Engineer: The target is a Nudix hydrolase domain-containing protein from Bacillales.

Target sequence: MINTNYARSRDSAGFVLFDDQDRVLLVHQTYGEKKWHIPGGIQEDTESAWDTALRECKEEINIDIDPAKIILSGMYFLPHRNAYVFIFKALEWHGTPIPDGIEIDEVRFFDVNELPTPIENFVVERIRDAKEMISPSVFFKNHHLNDFKIIK

Starting minibinder: DDDDDEAEELIVKLMEKLVELQLDLYEAEKGKKGKMSAAERRKIYEEAKKLLEELKKAVEKMAKDPKSPKNYRGYNSLIDVLEPYLKIFEEQLK

A model of the two together, with the target as the first chain:
């Protein structure tokens, strides 16, 4: 029997969408320092990180993704929060992203070499990991507090 | 630590097989010939299943060890992600 303790963790999942020009979709947060970020959210009690990614994609940007069309691009441990973040890459998606209008007021595609600011260092790294995906051998990484530095 | 290294090695091998399989199936769905025959895809799928079972055992061992690093919880979360993945692949290979 597999242990399902993840129901009580502060783990999270995000998802990376690229368009046909290989630009990455980011969301603009309406709170805090109003940063650009990979869409995603906190894992709920009764779901896996897989389920979180699919649910958040629908909730934050109104996109339904076929579960057979996402791939896990990275797993990141945050020692200062004792939490894991799972980043999924969409191999295929359809529709026009629409922000939820509450926590997200804008969605936009950016060239990976011309990412917007403000944005946290770890977000930039996670985008590049998803784009590169040449080998999953660097799949498991740590993101320390210093990686949360905001680029302005 | 030795148990953590074992789990990480299993994860790397498992993810390499799953990524390779997923990309090949995606190419085949787009009407292109994938790089693999049906038999090769089945073999990689079976190898991934075996590695997942080995990972589950390694994580169970870590969960019972009082010196176990706290990251075994993340491994359980990963296993919960990978099981549905394998079921999706099994259906696609039929």
């Amino acid at each position: 029997m597999i242990n399902t303790n993840y129901a009580r963790s502060r783990d999270s999942a995000g998802f990376v969408l690229f368009d046909d020009q290989d630009r990455v979709l980011l969301v603009h947060q309406t709170y805090g320092e109003k940063k650009w970020h990979i869409p995603g959210g906190i894992q709920e009690d009764t779901e896996s990180a897989w389920d979180t990614a699919l649910r958040e994609c629908k909730e934050e940007i109104n996109i339904d993704i076929d579960p057979a069309k996402i791939i896990l691009s990275g797993m990141y441990f945050l020692p200062h929060r004792n939490a894991y973040v799972f980043i999924f890459k969409a191999l295929e998606w359809h529709g026009t992203p629409i922000p939820d209008g509450i926590e997200i007021d804008e969605v936009r595609f950016f060239d990976v070499n011309e990412l917007p600011t403000p944005i946290e260092n770890f977000v930039v790294e996670r985008i590049r990991d998803a784009k590169e995906m040449i080998s999953p051998s660097v799949f498991f990484k740590n993101h320390h507090l210093n990686d949360f530095k905001i680029i302005k | 630590d030795d148990d953590d290294d074992e789990a990480e090695e299993l994860i790397v091998k498992l993810m390499e097989k799953l990524v390779e399989l997923q990309l090949d199936l995606y190419e085949a769905e787009k009407g292109k010939k994938g790089k693999m025959s049906a038999a090769e895809r089945r073999k990689i799928y079976e190898e991934a299943k075996k590695l997942l079972e080995e990972l589950k055992k390694a994580v169970e061992k870590m969960a019972k060890d009082p010196k176990s690093p706290k990251n075994y919880r993340g491994y359980n979360s990963l296993i919960d992600v990978l099981e549905p993945y394998l079921k999706i692949f099994e259906e696609q290979l039929k």

Analyst: All structures and binding effects here are computed, not measured, and may be mistaken.

Engineer: What does Lys70Pro do? This lysine, in the binder's third helix, has no lasting contact with the target.

Analyst: It is predicted to be neutral. Proline only grazes target Asn82, and binder Val19 loses target Pro136. The starting design stays the reference.

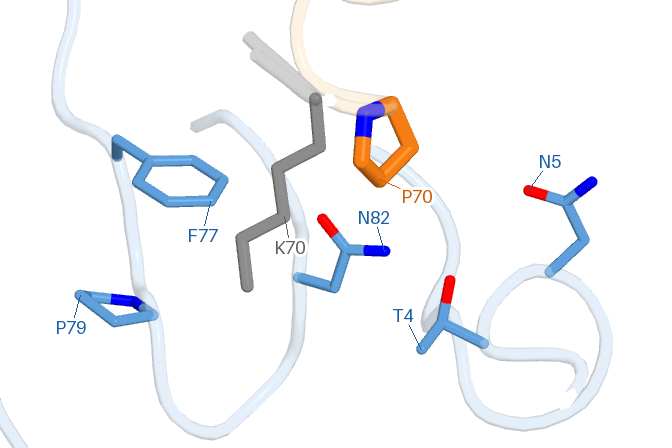
Lys70Pro near target Phe77 and Asn82, with the old side chain gray, the new one orange and target residues blue. Each close-up shows one of several predicted models, with close polar atoms joined by dashes; the discussion ignores those that don't recur across predictions.

Engineer: And Leu78Phe, in the same helix? The leucine rests against target Met75 and Phe86.

Analyst: The substitution is predicted to be tolerated, without a gain. The ring keeps Phe86 and trades Met75 for target Leu72, probably an even hydrophobic exchange. Leucine stays.

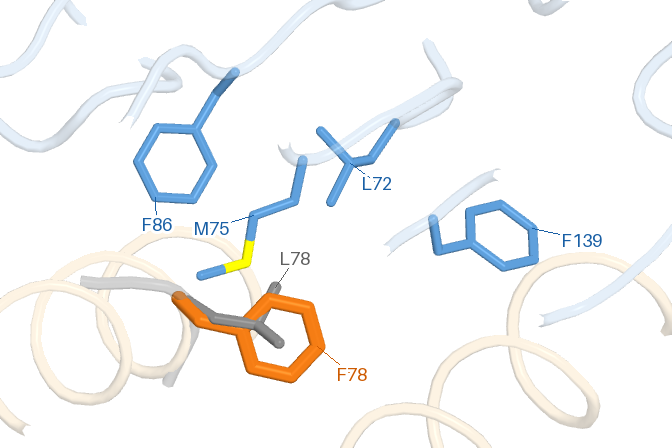
Leu78Phe with target Leu72, Met75 and Phe86.

Engineer: What about Glu16Phe, Ile79Val and Val81Ile together? Glu16, in the first helix, touches target Pro136. Ile79 has no regular partner, and Val81 sits against target Ala49, Trp50 and Phe88.

Analyst: This variant is predicted to destabilize the complex and is set aside. Phe16 keeps Pro136 and Ile81 adds target Phe86, but binder Leu78 loses Phe86, and binder Tyr85 loses its hydrogen bond to target Leu72's backbone. Ile81 may crowd its neighbors, though no substitution is isolated.

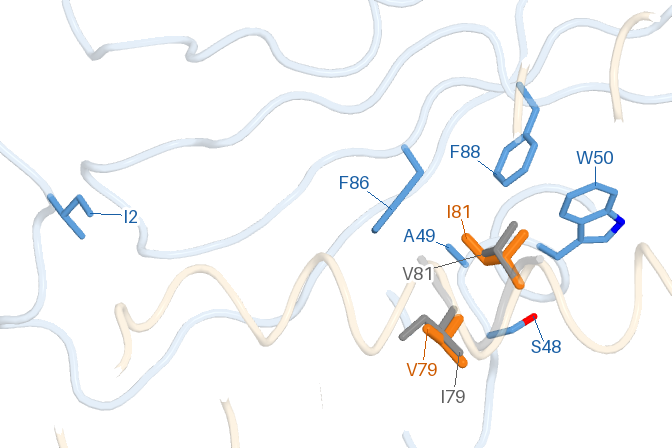
Val81Ile and Ile79Val with target Ala49, Trp50, Phe86 and Phe88.

Engineer: How do Val19Gln, Asn71Leu and Leu78Tyr fare? Val19 touches target Ile71 and Pro136, Asn71 has a backbone hydrogen bond with target Tyr84, and Leu78 meets target Met75 and Phe86.

Analyst: Predicted affinity increases, making this the reference. The binder shifts position. Gln19 keeps valine's contacts and hydrogen-bonds to target Leu72's backbone, Leu71 has no stable partner, and Tyr78 lies against target Met75, Tyr84 and Phe140. The new placement may help, but the credit belongs to the set.

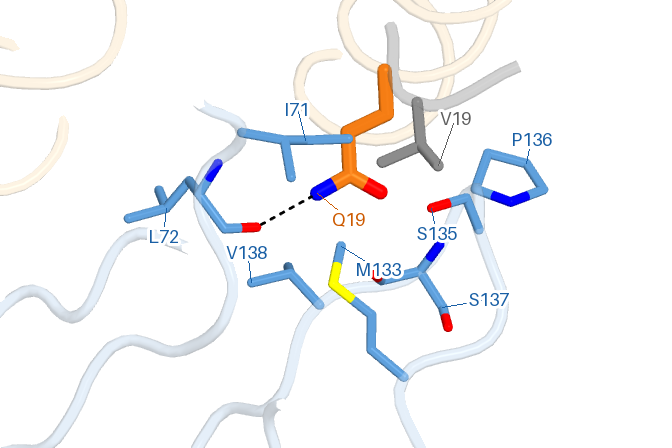
Val19Gln with target Ile71, Leu72 and Pro136.

Engineer: What happens with Gln22Ala? The glutamine hydrogen-bonds to the target backbone at Ala68 and Ile70 and touches target Ile71.

Analyst: It is predicted to be harmless, though no better, so Gln22 stays. Alanine loses those bonds and just brushes Ile71, which binder Gln19 and Leu23 also release. The bonds may merely repay the cost of taking the amide out of water.

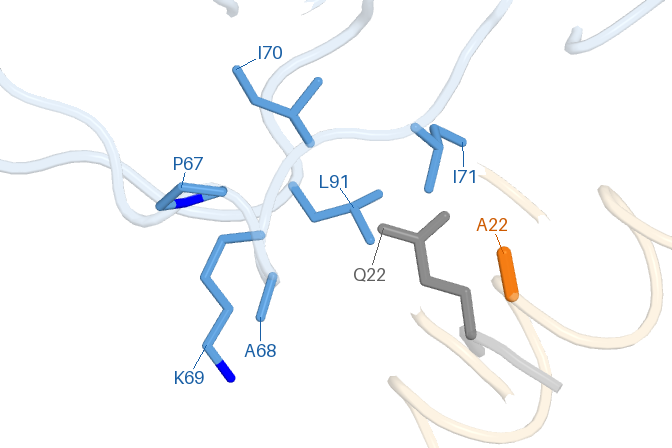
Gln22Ala with target Ala68, Ile70 and Ile71.

Engineer: And Tyr85Ile, where the binder's ring leans on target Trp50?

Analyst: That is predicted to be damaging. Isoleucine still reaches Trp50, but binder Val81 loses a backbone hydrogen bond with it and a contact with target Leu72. The broad ring probably seats this helix better than a short, branched side chain.

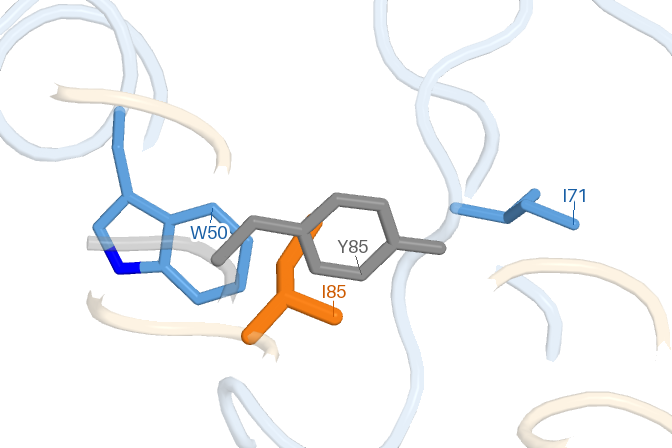
Tyr85Ile with target Trp50 and Ile71.

Engineer: Tyr78Leu restores the original residue. What follows from replacing a ring that touches target Met75, Tyr84 and Phe140?

Analyst: The reversal is predicted to stabilize the complex and becomes the reference. Leucine keeps only Met75, and the binder moves again. Its Lys70 gains target Phe77 and a backbone hydrogen bond with Tyr84, and its Arg73 forms a salt bridge with target Asp11, while Gln19 loses its hydrogen bond. Tyrosine may have obstructed this placement. Val19Gln and Asn71Leu carry forward, apparently helpful as a pair.

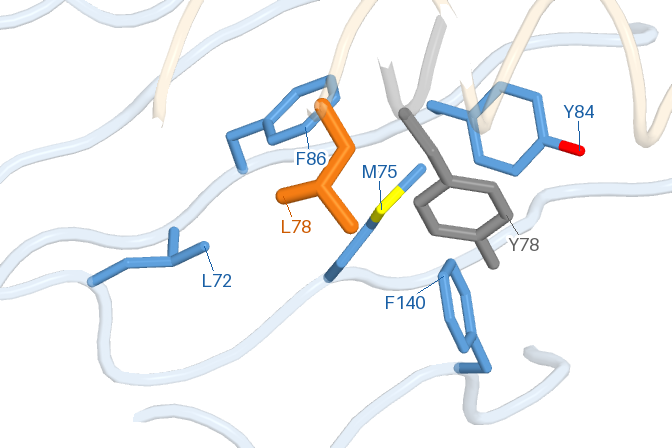
Tyr78Leu with target Met75, Tyr84, Phe86 and Phe140.

Engineer: What about Leu23Val, in the first helix? The leucine contacts target Leu91.

Analyst: Predicted affinity decreases. Valine holds no lasting contact, so it is probably too short to reach this hydrophobic partner.

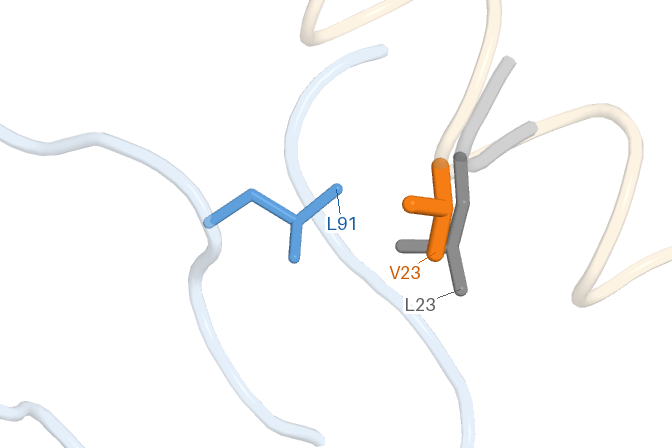
Leu23Val with target Leu91.

Engineer: How does Lys70Gln do, now that the lysine touches target Phe77 and has a backbone hydrogen bond with target Tyr84?

Analyst: It is predicted to be beneficial and joins the reference. Glutamine makes the same contacts, so they don't explain the gain. An uncharged side chain may be easier to hold beside an aromatic ring.

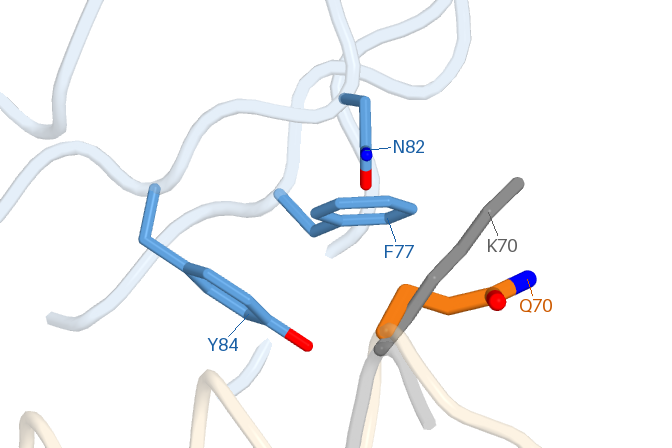
Lys70Gln with target Phe77, Asn82 and Tyr84.

Engineer: And Pro84Asn? The binder's proline lies against target Trp50.

Analyst: The substitution is predicted to be deleterious. Asparagine keeps Trp50 and adds a hydrogen bond to target Ser48, but binder Val81 loses target Ala49. Proline's compact, rigid ring may fit here in a way the new bond cannot replace.

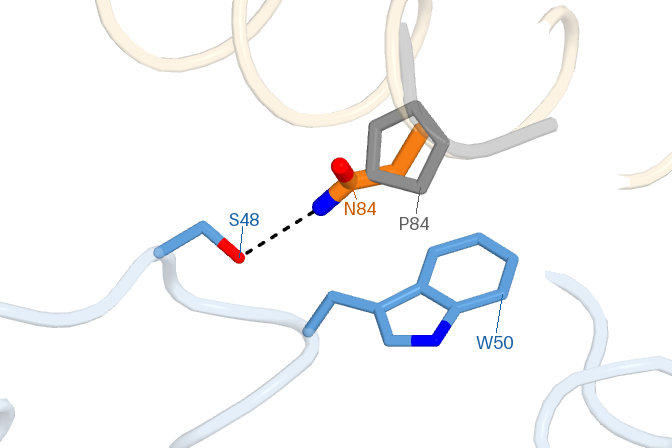
Pro84Asn with target Ser48 and Trp50.

Engineer: What do Val12Gln, Glu27Leu and Ile88Ala do together? Val12 skims target Ser137, Glu27 has no regular partner, and Ile88 nestles against target Trp50, Pro67 and Ala68.

Analyst: They are predicted to be very harmful. Gln12 and Leu27 hold no contacts, and Ala88 only grazes Pro67. Binder Gln22 also loses its bond to target Ile70's backbone. Lost hydrophobic bulk at 88 is a plausible cause, but this variant cannot separate the substitutions.

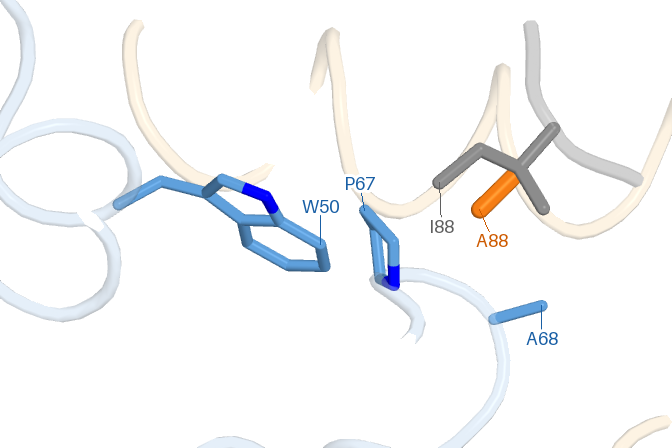
Ile88Ala with target Trp50, Pro67 and Ala68.

Engineer: What about Val81Ile alone? In this reference, the valine meets target Ala49, Phe86 and Phe88.

Analyst: It is predicted to destabilize the complex. Isoleucine adds target Trp50, but binder Gln22 and Leu23 lose target Ile71, and binder Leu78 loses target Met75. The site seems sized for valine, with an extra carbon prying other contacts apart.

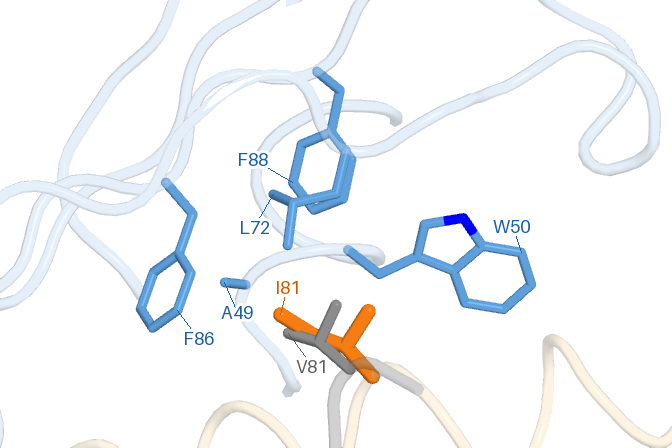
Val81Ile with target Ala49, Trp50, Phe86 and Phe88.

Engineer: Suppose Val12Gln and Ile88Ala come with Phe89Ile? Val12 skims target Ser137, Ile88 meets target Trp50, Pro67 and Ala68, and Phe89 has no stable target contact.

Analyst: Here predicted affinity falls. Gln12 still skims Ser137, Ala88 keeps only Trp50, and Ile89 stays off the target. Binder Gln92 gains a hydrogen bond to Ala68's backbone, apparently too little compensation. The blame cannot be divided from this variant alone.

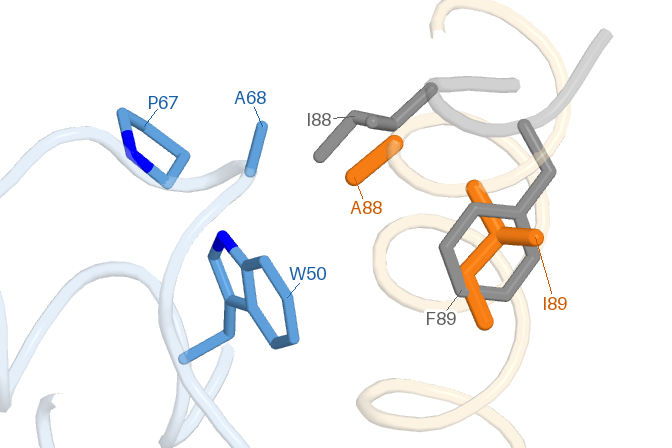
Ile88Ala and Phe89Ile with target Trp50, Pro67 and Ala68.

Engineer: And Val12Ile, Glu29Ile and Pro84Leu? Val12 lightly touches target Ser137, Glu29 forms a salt bridge with target Lys69, and Pro84 rests on target Trp50.

Analyst: The combination is predicted to be severely damaging. Ile12 has no lasting contact, Ile29 touches Lys69 and target Leu91 without pairing charges, and Leu84 keeps Trp50. Binder Lys30 loses its salt bridge with target Glu92, and Val81 loses target Ala49, as it does with Asn84. Both lost charge pairing and the missing proline could contribute.

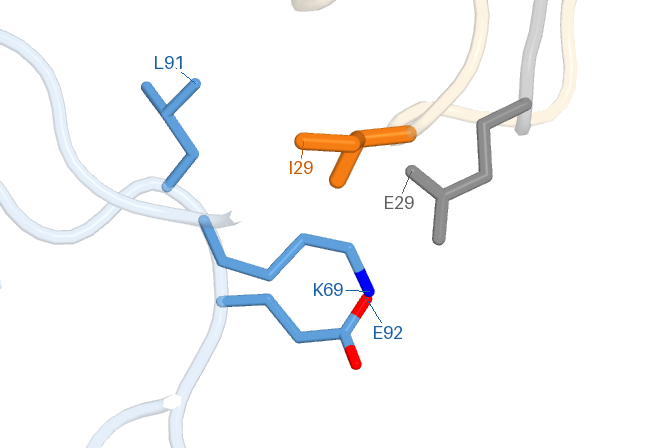
Glu29Ile with target Lys69, Leu91 and Glu92, the old binder overlaid on the new pose.

Engineer: What does Phe89Ile do by itself, given that the ring has no persistent target partner?

Analyst: It is predicted to be harmful. Isoleucine has no partner either, but binder Tyr85 loses its hydrogen bond to target Ile70's backbone. Phe89, a helical turn away, may brace that tyrosine.

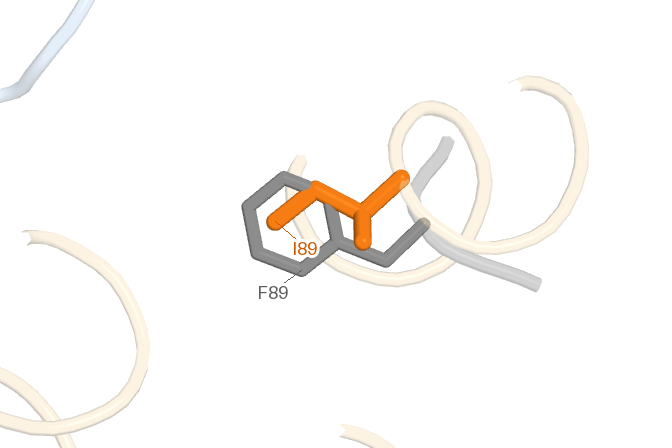
Phe89Ile, with no target residue near enough to draw.

Engineer: And Ile88Ala alone, at the site against target Trp50, Pro67 and Ala68?

Analyst: Predicted affinity drops. Alanine leaves Trp50 and scarcely reaches the other residues, while binder Leu23 loses target Leu91 and binder Tyr26 loses target Glu92. A methyl group probably underfills this patch, consistent with both combinations containing it.

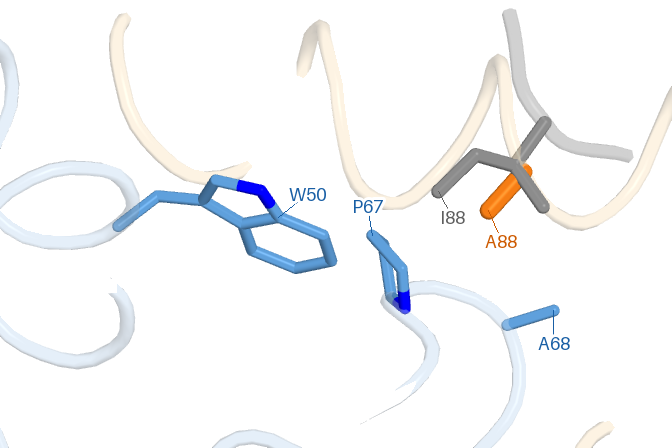
Ile88Ala with target Trp50, Pro67 and Ala68.

Engineer: How about Gln22Ile, Lys30Arg and Gly74Gln? Gln22 bonds to the target backbone at Ala68 and Ile70 and touches target Ile71 and Leu91. Lys30 pairs with target Glu92, and Gly74 grazes target Met75 and Tyr84.

Analyst: This variant is predicted to destabilize the complex greatly. It has no reliable modelled placement, so contacts cannot explain the result. A side chain replacing glycine could collide with the target, but that is speculation.

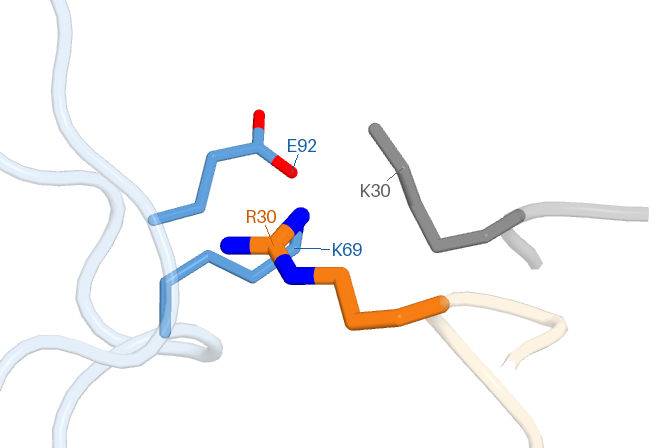
Lys30Arg with target Lys69 and Glu92, the variant overlaid on the reference's pose.

Engineer: Which design is best overall?

Analyst: The one carrying Val19Gln, Lys70Gln and Asn71Leu, predicted to be far more advantageous than the start, with a confidently modelled interface.

Its sequence: DDDDDEAEELIVKLMEKLQELQLDLYEAEKGKKGKMSAAERRKIYEEAKKLLEELKKAVEKMAKDPKSPQLYRGYNSLIDVLEPYLKIFEEQLK

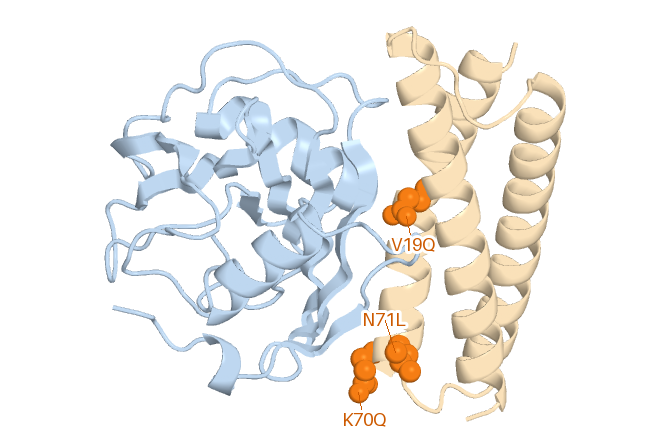
The final complex, with the target pale blue, the binder pale orange and side chains differing from the start as orange spheres.

Engineer: So what does this target want from a binder?

Analyst: The predictions favor closely fitted hydrophobic side chains on the third helix: Val81 against target Ala49, Phe86 and Phe88, and Pro84, Tyr85 and Ile88 around target Trp50, with Phe89 possibly supporting them. At binder position 78, beside target Met75, leucine is preferred to tyrosine, while phenylalanine is tolerated in the starting design. Glutamine beats lysine at 70, near target Phe77, and binder Arg73 pairs with target Asp11.

On the first helix, they favor leucine's reach at 23, alongside Tyr26 on target Leu91, and Gln19 in combination with the third helix's Leu71. Binder Glu29 and Lys30 complement target Lys69 and Glu92, though neither is varied alone. Gln22's hydrogen bonds appear dispensable.

The predictions argue against shrinking binder positions 23, 85, 88 or 89, enlarging 81, or replacing Pro84. An added contact helps little if it unseats others.